The target is a DUF3263 domain-containing protein from Streptomycetaceae, the bacterial family that includes Streptomyces, and the sequence used here may be only one domain of it. The binder is a nanobody, a single antibody domain of 116 residues that reaches its target mainly through three loops: CDR1, CDR2 and CDR3. Residues are numbered straight along each chain as shown, not by an antibody scheme.

Target sequence: MTVDTPDPAPSEDPDGQVGAPDPESDPDPEAGLSERDLAVLAVERRGWPGPGAKERAIRERLGLSPTRYYQQLNALLDDPRALEHDPVTVNRLRRIRDERRGRR
Starting binder sequence: QVQLVESGGGLVQPRGSLRLSCAASGFTISDIFMSWYRQAPGKEREMVSTILNGGGYTNYSDSVKGRFTISRDNAKNTVYLHMNSLKPEDTAVYYCNADIPYEDPWGQGTQVTVSS

Structure prediction before any mutation:
């Protein structure tokens, strides 16, 4: 018996969901990480022209203060689910955090 | 060349509905923040709604929460704003914005007028 998972997350099919009961009413397709967690990782994944633009996006798009944002980001960097979801971003940020602390 | 084109505005009665479209070209809307803003005469441009196309995240201003819904169609490279229960206070030019580093593109806007 093969493990045939019927939910390959095709919910990102842009129009295929129109005729179904609204299953995209903001479910969490990344079991365990909240949608805000995923949005925080998306903010870190991108380039920003400067720190002001990033801070504005955090306030306007996420509705977070910089303090709350970085508290949440630090918790995410230690969350194995975040590492599983976006290992490139998480490992890069862990390395930057380690270098800033002078860790050996 | 990066471009955003809004459409779907018009004149509507109070408590009516409209669906705005923002067609993007020159980039794909996946994995970036796409937002709707609006500007009424004599007022500053304000955020209405935002969507992160990679993770399904949406956010709404308090003034439209429960009445407006932002959505996307990645195959058509288009973002929508479904506006229900419209009020005269929603009268404004509605603009689409894409959070692309160093470009910050905006569309030309589409007028929504809710008759009083």
């Amino acid at each position: 018996m093969t493990v045939d998972t019927p939910d390959p997350a095709p919910s990102e099919d842009p129009d295929g969901q129109v005729g179904a009961p609204d299953p995209e009413s903001d479910p969490d397709p990344e079991a365990g990480l909240s949608e805000r967690d995923l949005a925080v990782l998306a903010v870190e994944r991108r380039g920003w022209p400067g720190p002001g633009a990033k801070e504005r996006a955090i306030r306007e798009r996420l509705g977070l203060s910089p303090t709350r944002y970085y508290q949440q980001l630090n918790a995410l960097l230690d969350d194995p689910r975040a590492l599983e979801h976006d290992p490139v971003t998480v490992n890069r940020l862990r390395r930057i955090r380690d270098e800033r602390r002078g860790r050996r | 060349q990066v471009q955003l084109v809004e459409s779907g505005g018009g004149l509507v009665q109070p408590r009516g509905s409209l669906r705005l479209s923002c067609a993007a070209s020159g980039f794909t809307i996946s994995d970036i923040f796409m937002s709707w803003y609006r500007q009424a005469p004599g007022k500053e441009r304000e955020m209405v709604s935002t969507i992160l196309n990679g993770g399904g995240y949406t956010n709404y201003s308090d003034s439209v929460k429960g009445r407006f819904t932002i959505s996307r169609d990645n195959a058509k490279n288009t973002v929508y704003l479904h506006m229900n229960s419209l009020k005269p206070e929603d009268t404004a030019v509605y603009y689409c914005n894409a959070d692309i580093p160093y470009e910050d593109p905006w569309g030309q806007g589409t007028q929504v007028t809710v008759s009083s």

The site on the target combines helix and loop. The helices contribute Glu35, Arg36, Leu38, Ala39, Ala42, Val43, Arg45, Glu60, Arg61 and Leu62; the loops add Arg46, Gly47, Trp48, Pro49 and Gly63. It is therefore a small greasy patch ringed by charge, with arginine prominent. Every structure and every verdict below is computed, and no experiment stands behind any of them. The starting design has no reliably modelled placement on this site, and it serves as the first running best.

Is the Tyr102Thr mutant predicted to bind the target more strongly? No, it appears comparable, so the running best keeps Tyr102. This CDR3 position trades a large aromatic ring for a small polar side chain. Neither version is placed with confidence, so there are no contacts to explain the result.

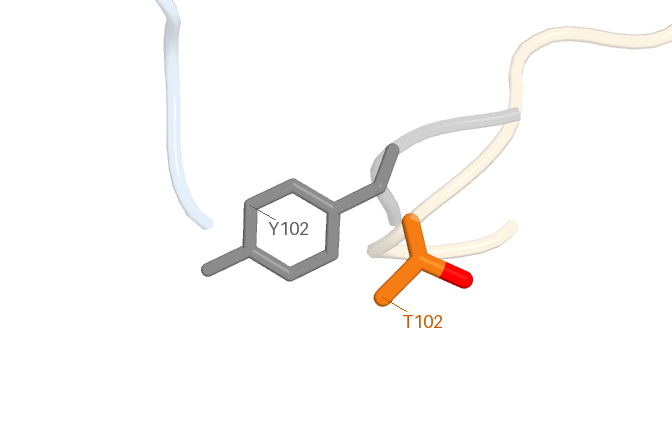
Close-up of Tyr102Thr, with the old side chain gray, the new one orange and the target in blue, though no target residue is close enough to be drawn. These views use one predicted model apiece and draw its polar contacts as dashes; the discussion ignores those that don't recur across predictions.

How would binding to the target shift if the binder took on Gly55Glu, in CDR2? It would probably not shift, and Gly55 stays. Glycine has no side chain to offer, and the starting design has no trusted placement to compare. In the mutant's model, Glu55 lies against the target's Leu38 and forms a salt bridge with its Arg45. Acid beside arginine is sensible chemistry, yet it brings no predicted gain here.

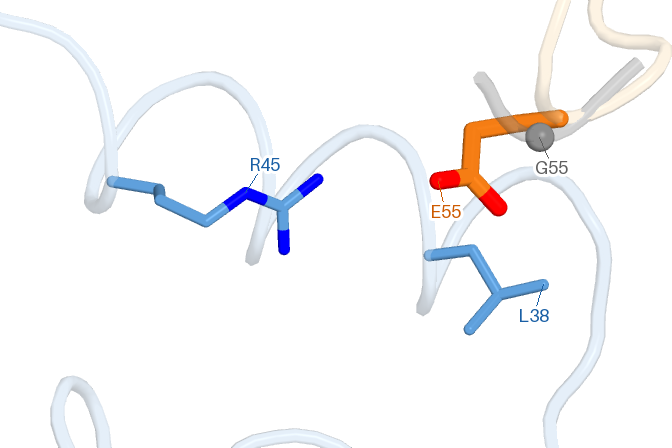
Close-up of Gly55Glu with the target's Leu38 and Arg45.

For the Tyr102Phe mutant, which way does predicted binding move? In no clear direction: it ranks level with the running best, which is unchanged. This replacement in CDR3 keeps the aromatic ring and removes only the hydroxyl. As neither model gives a dependable placement, the tie cannot show whether that hydroxyl matters.

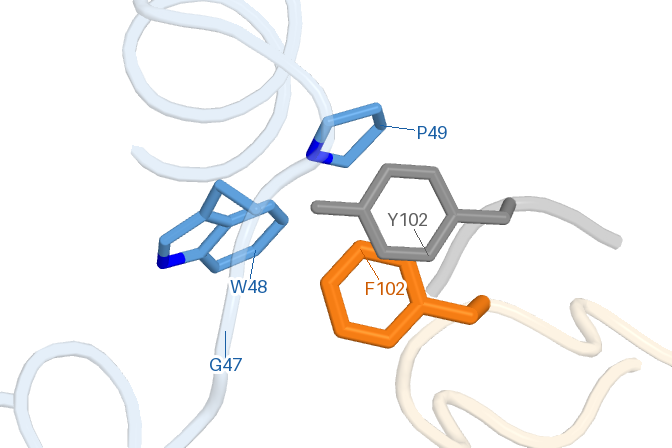
Close-up of Tyr102Phe with the target's Gly47, Trp48 and Pro49.

Is the Asp99Trp mutant predicted to bind the target more strongly? No, it appears to bind more weakly, and Asp99 is kept. The replacement, in CDR3, swaps a compact acid for a bulky neutral ring. Losing a negative charge may hurt against a site rich in arginine, but with no confident placement before or after, that remains a guess.

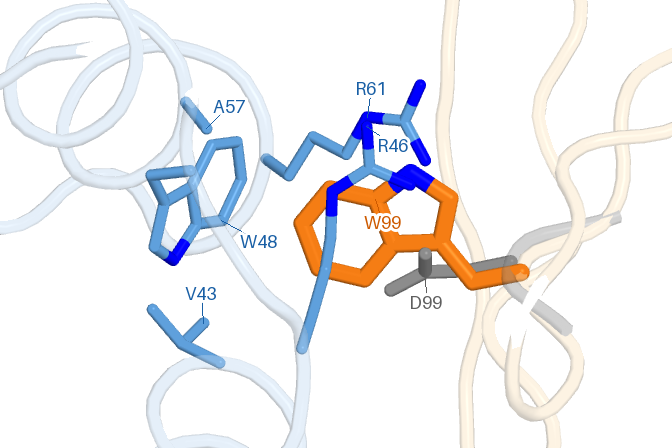
Close-up of Asp99Trp with the target's Val43, Arg46, Trp48, Ala57 and Arg61.

How would binding shift if the binder took on Thr50Trp, in CDR2? It would likely weaken, so Thr50 remains in the running best. A small polar side chain becomes a very large one, and sheer size may be the problem. The models cannot confirm it, since neither version settles on the target convincingly.

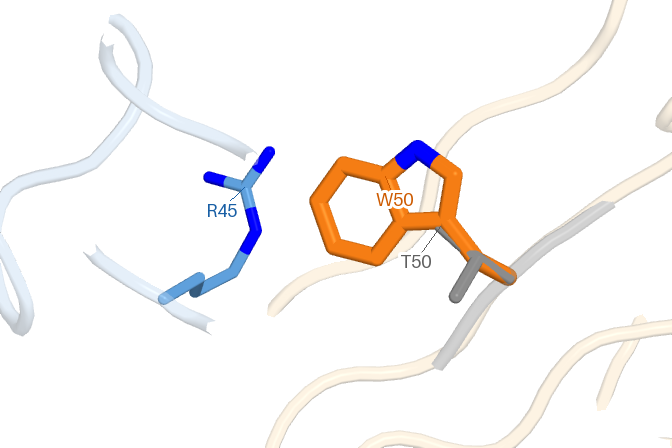
Close-up of Thr50Trp with the target's Arg45.

For the Tyr57Ser mutant, which way does predicted binding move? Downward, and Tyr57 stays. This CDR2 replacement removes an aromatic ring and leaves a short polar stub. The lost ring is a plausible cause, although no contact can be read with confidence for either residue.

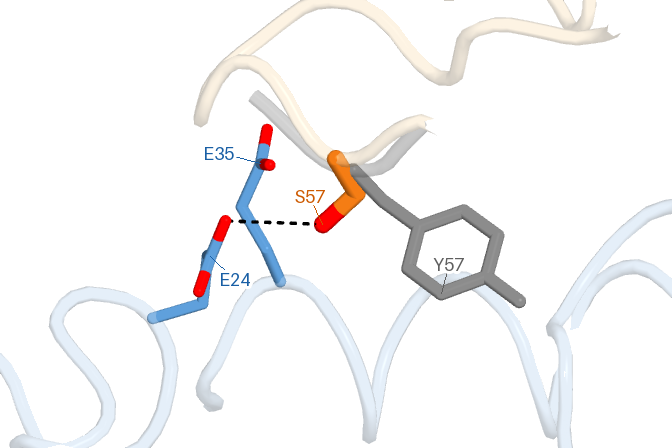
Close-up of Tyr57Ser with the target's Glu24 and Glu35.

Is the Asn59Asp mutant, also changed in CDR2, predicted to bind the target more strongly? No, it appears to bind more weakly, and Asn59 is retained. The two side chains are nearly the same size, but aspartate carries a negative charge. Near so many arginines that charge might have been expected to help, and without a trusted placement the models do not say why it doesn't.

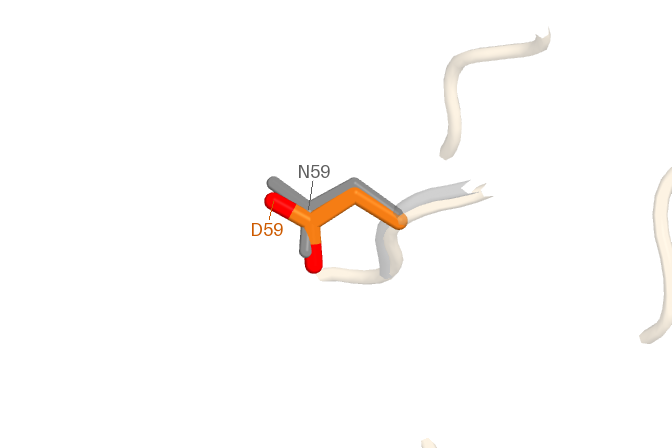
Close-up of Asn59Asp, with no target residue close enough to be drawn.

How would binding shift if the binder took on Asp104Ser, near the end of CDR3? It would probably strengthen, and Ser104 is carried forward in a new running best. The replacement removes a negative charge and leaves a small polar side chain. Ser104 itself holds no lasting contact with the target in this model, so the contacts leave the gain unexplained.

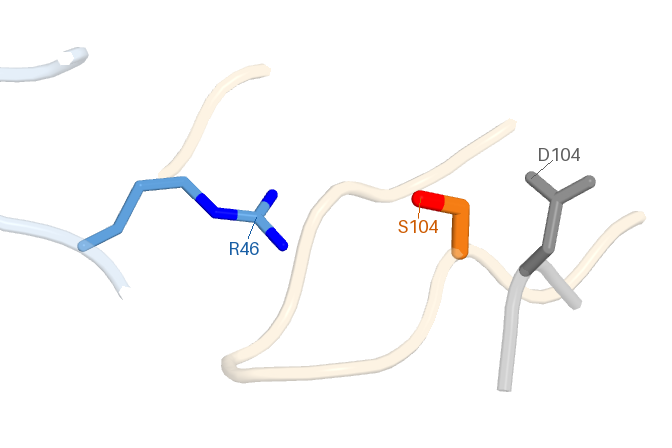
Close-up of Asp104Ser with the target's Arg46.

For the Asn53Thr mutant, which way does predicted binding move? Upward, so Thr53 joins Ser104 in the running best. Neither Asn53 nor Thr53, in CDR2, keeps a stable contact with the target. The visible change is in CDR1, where the binder's Asp31 now forms a salt bridge with the target's Arg45. That pairing of opposite charges may account for the improvement, though how residue 53 would bring it about is unclear.

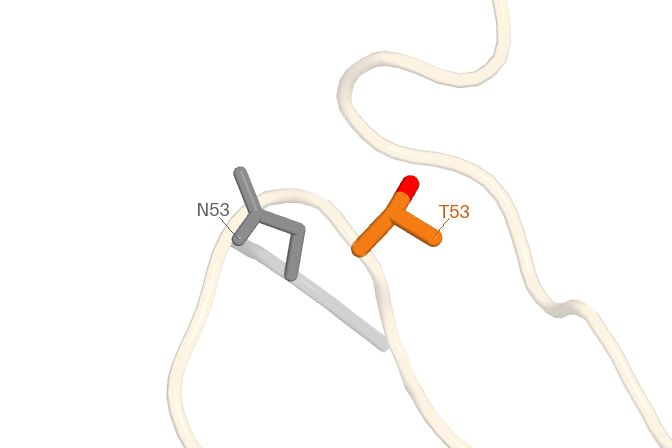
Close-up of Asn53Thr, with no target residue close enough to be drawn.

Is the Tyr57Trp mutant predicted to bind the target more strongly? No, it appears to bind more weakly, and Tyr57 stays. In the running best, Tyr57 now has a modelled place in CDR2: it rests against the target's Glu35, Arg36, Ala39 and Leu62, and its side chain hydrogen-bonds to the backbone of Arg61 and Leu62. Trp57 covers the same four residues but keeps only the bond to Arg61. Elsewhere, the binder's Ser35 loses a hydrogen bond to Arg61, and its Tyr37 no longer lies against Glu60. The larger ring seems to preserve the greasy contact at the expense of polar ones.

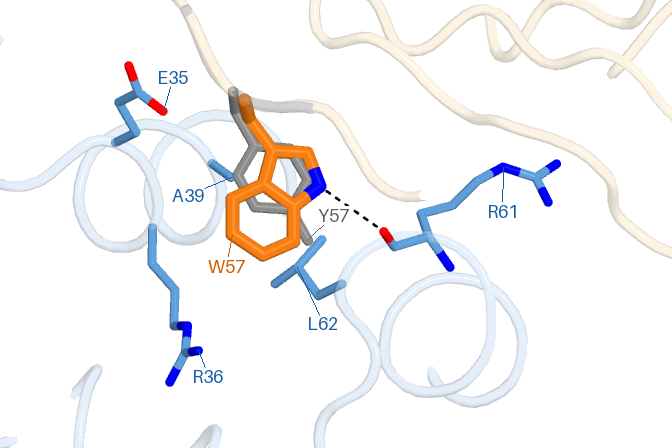
Close-up of Tyr57Trp with the target's Glu35, Arg36, Ala39, Arg61 and Leu62.

How would binding shift if the binder took on Glu103Gly, in CDR3? It would likely weaken, and by a wide margin, so Glu103 is kept. Glu103 only grazes the target's Arg46 and Pro49, yet with Gly103 the confident placement disappears. Losing an acid beside an arginine is a reasonable suspect, though so light a contact hardly accounts for so large a drop.

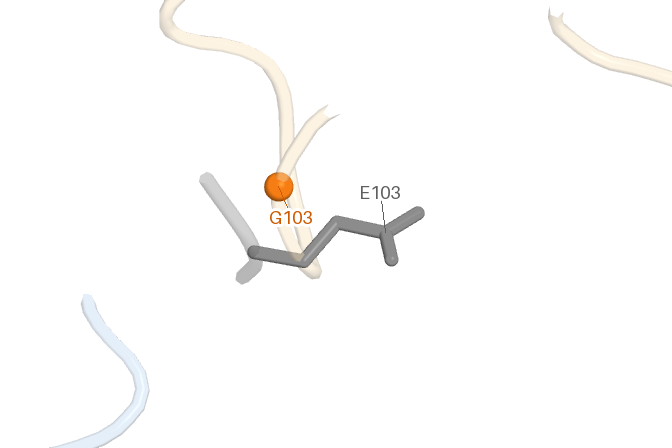
Close-up of Glu103Gly, with no target residue close enough to be drawn.

For the mutant combining Gly55Ala, Tyr57Trp and Glu103Gly, which way does predicted binding move? Sharply downward, and none of the three is kept. In CDR2, Ala55 gains a contact with the target's Leu38, where Gly55 had no stable one. Trp57 lies against Glu35, Arg36, Ala39, Arg61 and Leu62 but loses both of Tyr57's hydrogen bonds. In CDR3, Gly103 merely brushes Arg46. The whole binder also shifts, and three of its other residues lose contacts: Phe33 with Arg61, Tyr37 with Arg61, and Tyr102 with Gly47. The blame cannot be divided within this mutant, but Glu103Gly alone was already predicted to be just as damaging in kind.

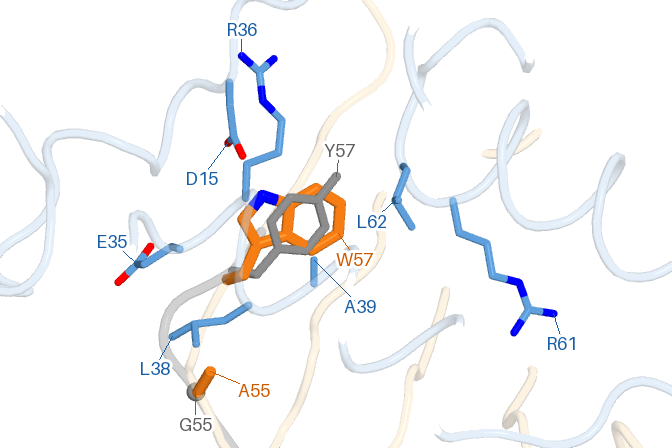
Close-up of Tyr57Trp and Gly55Ala with the target's Asp15, Glu35, Arg36, Leu38, Ala39, Arg61 and Leu62.

Is the Tyr57Ser mutant, now built on the improved running best, predicted to bind the target more strongly? No, it appears to bind far more weakly, and Tyr57 remains. Tyr57 has its contacts with Glu35, Arg36, Ala39 and Leu62 to lose, along with its hydrogen bonds to the backbone of Arg61 and Leu62. With Ser57, no dependable placement is left. Serine is probably too small to cover that surface.

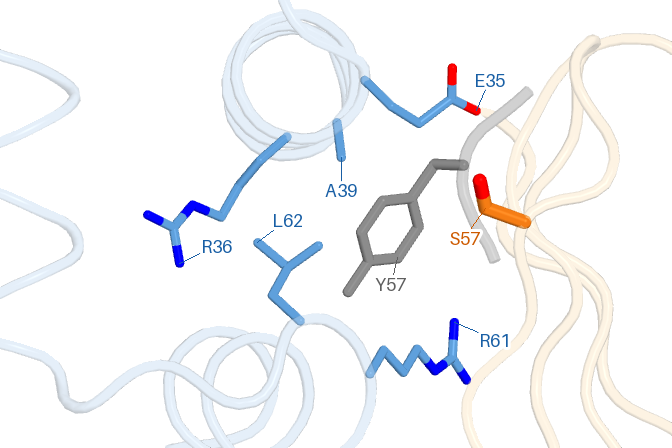
Close-up of Tyr57Ser with the target's Glu35, Arg36, Ala39, Arg61 and Leu62.

How would binding shift if the binder took on Ile29Phe and Met34Val, both in CDR1, together with Tyr57Trp in CDR2? It would probably strengthen, and all three enter the running best beside Ser104 and Thr53. Residues 29 and 34 have no stable contact with the target before or after. Trp57 again covers Glu35, Arg36, Ala39 and Leu62 and keeps its hydrogen bond to the backbone of Arg61, but not the one to Leu62. Nearby, the binder's Asn59 moves its hydrogen bond from the backbone of Arg61 to that of Glu60, and its Asp99 now lies against Arg46. Since Tyr57Trp alone was predicted to weaken binding, the gain seems to need at least one of the CDR1 replacements; which one is unknown.

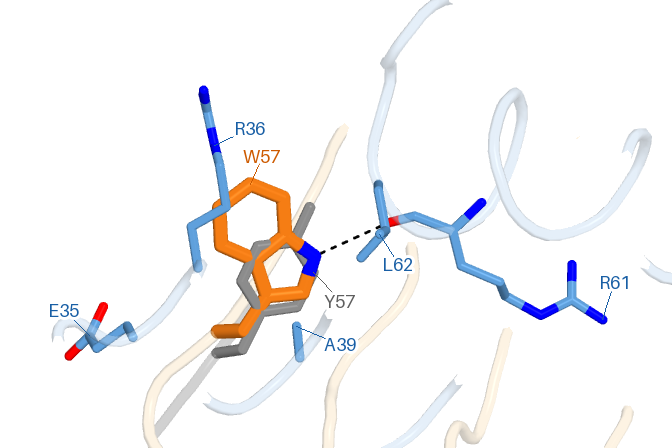
Close-up of Tyr57Trp with the target's Glu35, Arg36, Ala39, Arg61 and Leu62.

For the mutant combining Thr50Arg and Asn59Leu in CDR2 with Pro101Ser in CDR3, which way does predicted binding move? Steeply downward, and all three are dropped. Beforehand, Thr50 sits against the target's Arg61, Asn59 hydrogen-bonds to the backbone of Glu60, and Pro101 lightly touches Arg46 and Gly47. Afterwards no trustworthy placement remains. Arg50 would put positive charge next to Arg61, a likely source of repulsion, but the three effects cannot be separated.

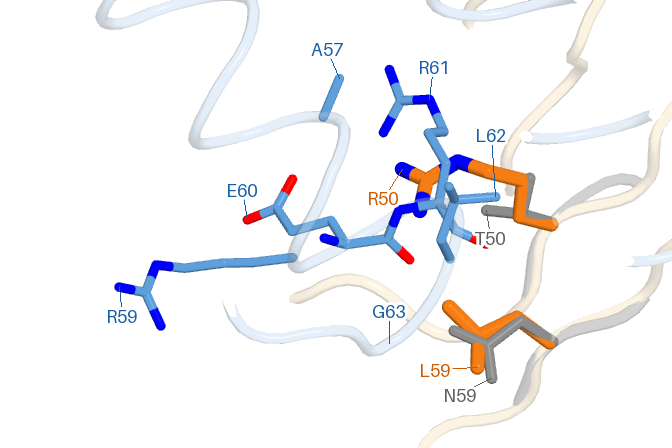
Close-up of Asn59Leu and Thr50Arg with the target's Ala57, Arg59, Glu60, Arg61, Leu62 and Gly63.

Is the Gly55Ala mutant predicted to bind the target more strongly? No, it appears to bind more weakly, and Gly55 stays. Ala55 does gain a contact with the target's Leu38. Meanwhile Trp57 loses its hydrogen bond to the backbone of Arg61, and Asn59 switches its own from Glu60 back to Arg61. The small greasy contact apparently does not repay the disturbance to its neighbours.

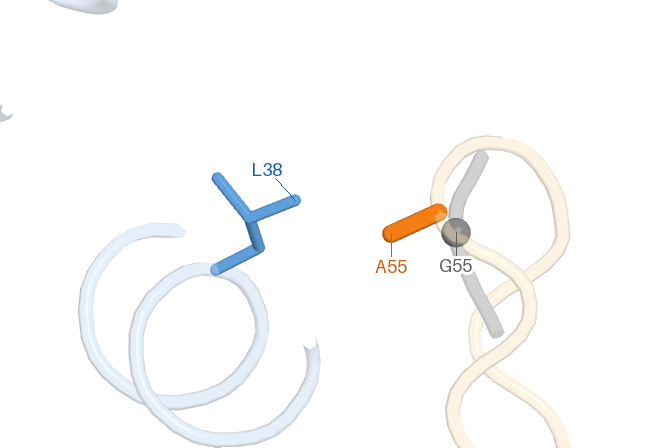
Close-up of Gly55Ala with the target's Leu38.

The overall best is thus the running best carrying Ile29Phe, Met34Val, Asn53Thr, Tyr57Trp and Asp104Ser. It is predicted to bind far better than the starting design, and its modelled interface earns moderate confidence.

Final binder sequence: QVQLVESGGGLVQPRGSLRLSCAASGFTFSDIFVSWYRQAPGKEREMVSTILTGGGWTNYSDSVKGRFTISRDNAKNTVYLHMNSLKPEDTAVYYCNADIPYESPWGQGTQVTVSS

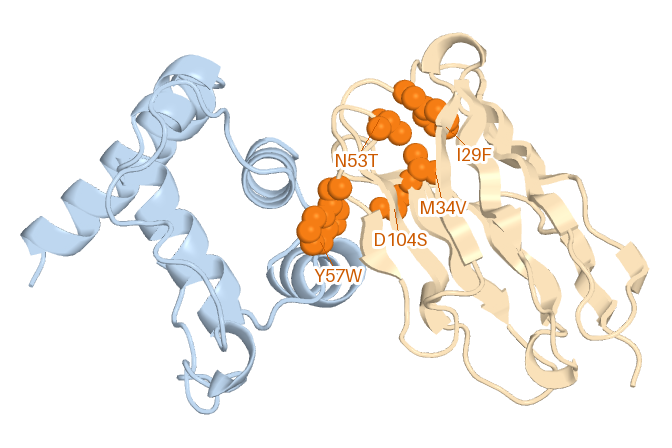
The whole final complex, with the target pale blue, the binder pale orange and the side chains that differ from the start shown as orange spheres.

What does this target want from a binder? At its greasy patch, the predictions favor hydrophobic and aromatic side chains: in the final model, Phe33 and Leu52 cover Ala39 and Ala42, and Trp57 spans Glu35 to Leu62. Position 57 needs a large ring. Serine is predicted to fail there twice, while tryptophan pays only alongside the CDR1 replacements.

Around the patch, the arginines suit acids. Asp31 pairs with Arg45 and Asp99 with Arg61, and Glu103 is best kept, since glycine there is predicted to be very costly. Yet acid is not welcome everywhere: Asp59 is predicted to be worse than asparagine, and Ser104 better than aspartate.

The predictions also favor a small Thr50 against Arg61, where tryptophan does worse and arginine appears only in a failing combination. They favor Asn59, which can bond to the target's backbone, and a bare Gly55, where alanine costs binding and glutamate gains nothing. Tyr102 touches Gly47 and Trp48 in the final model, but its replacements were tried only before a confident placement existed, so its importance remains open. What to avoid, then, is stripping the ring from 57 or the acid from 103, crowding position 50, and trusting one new contact to outweigh the loss of several old ones.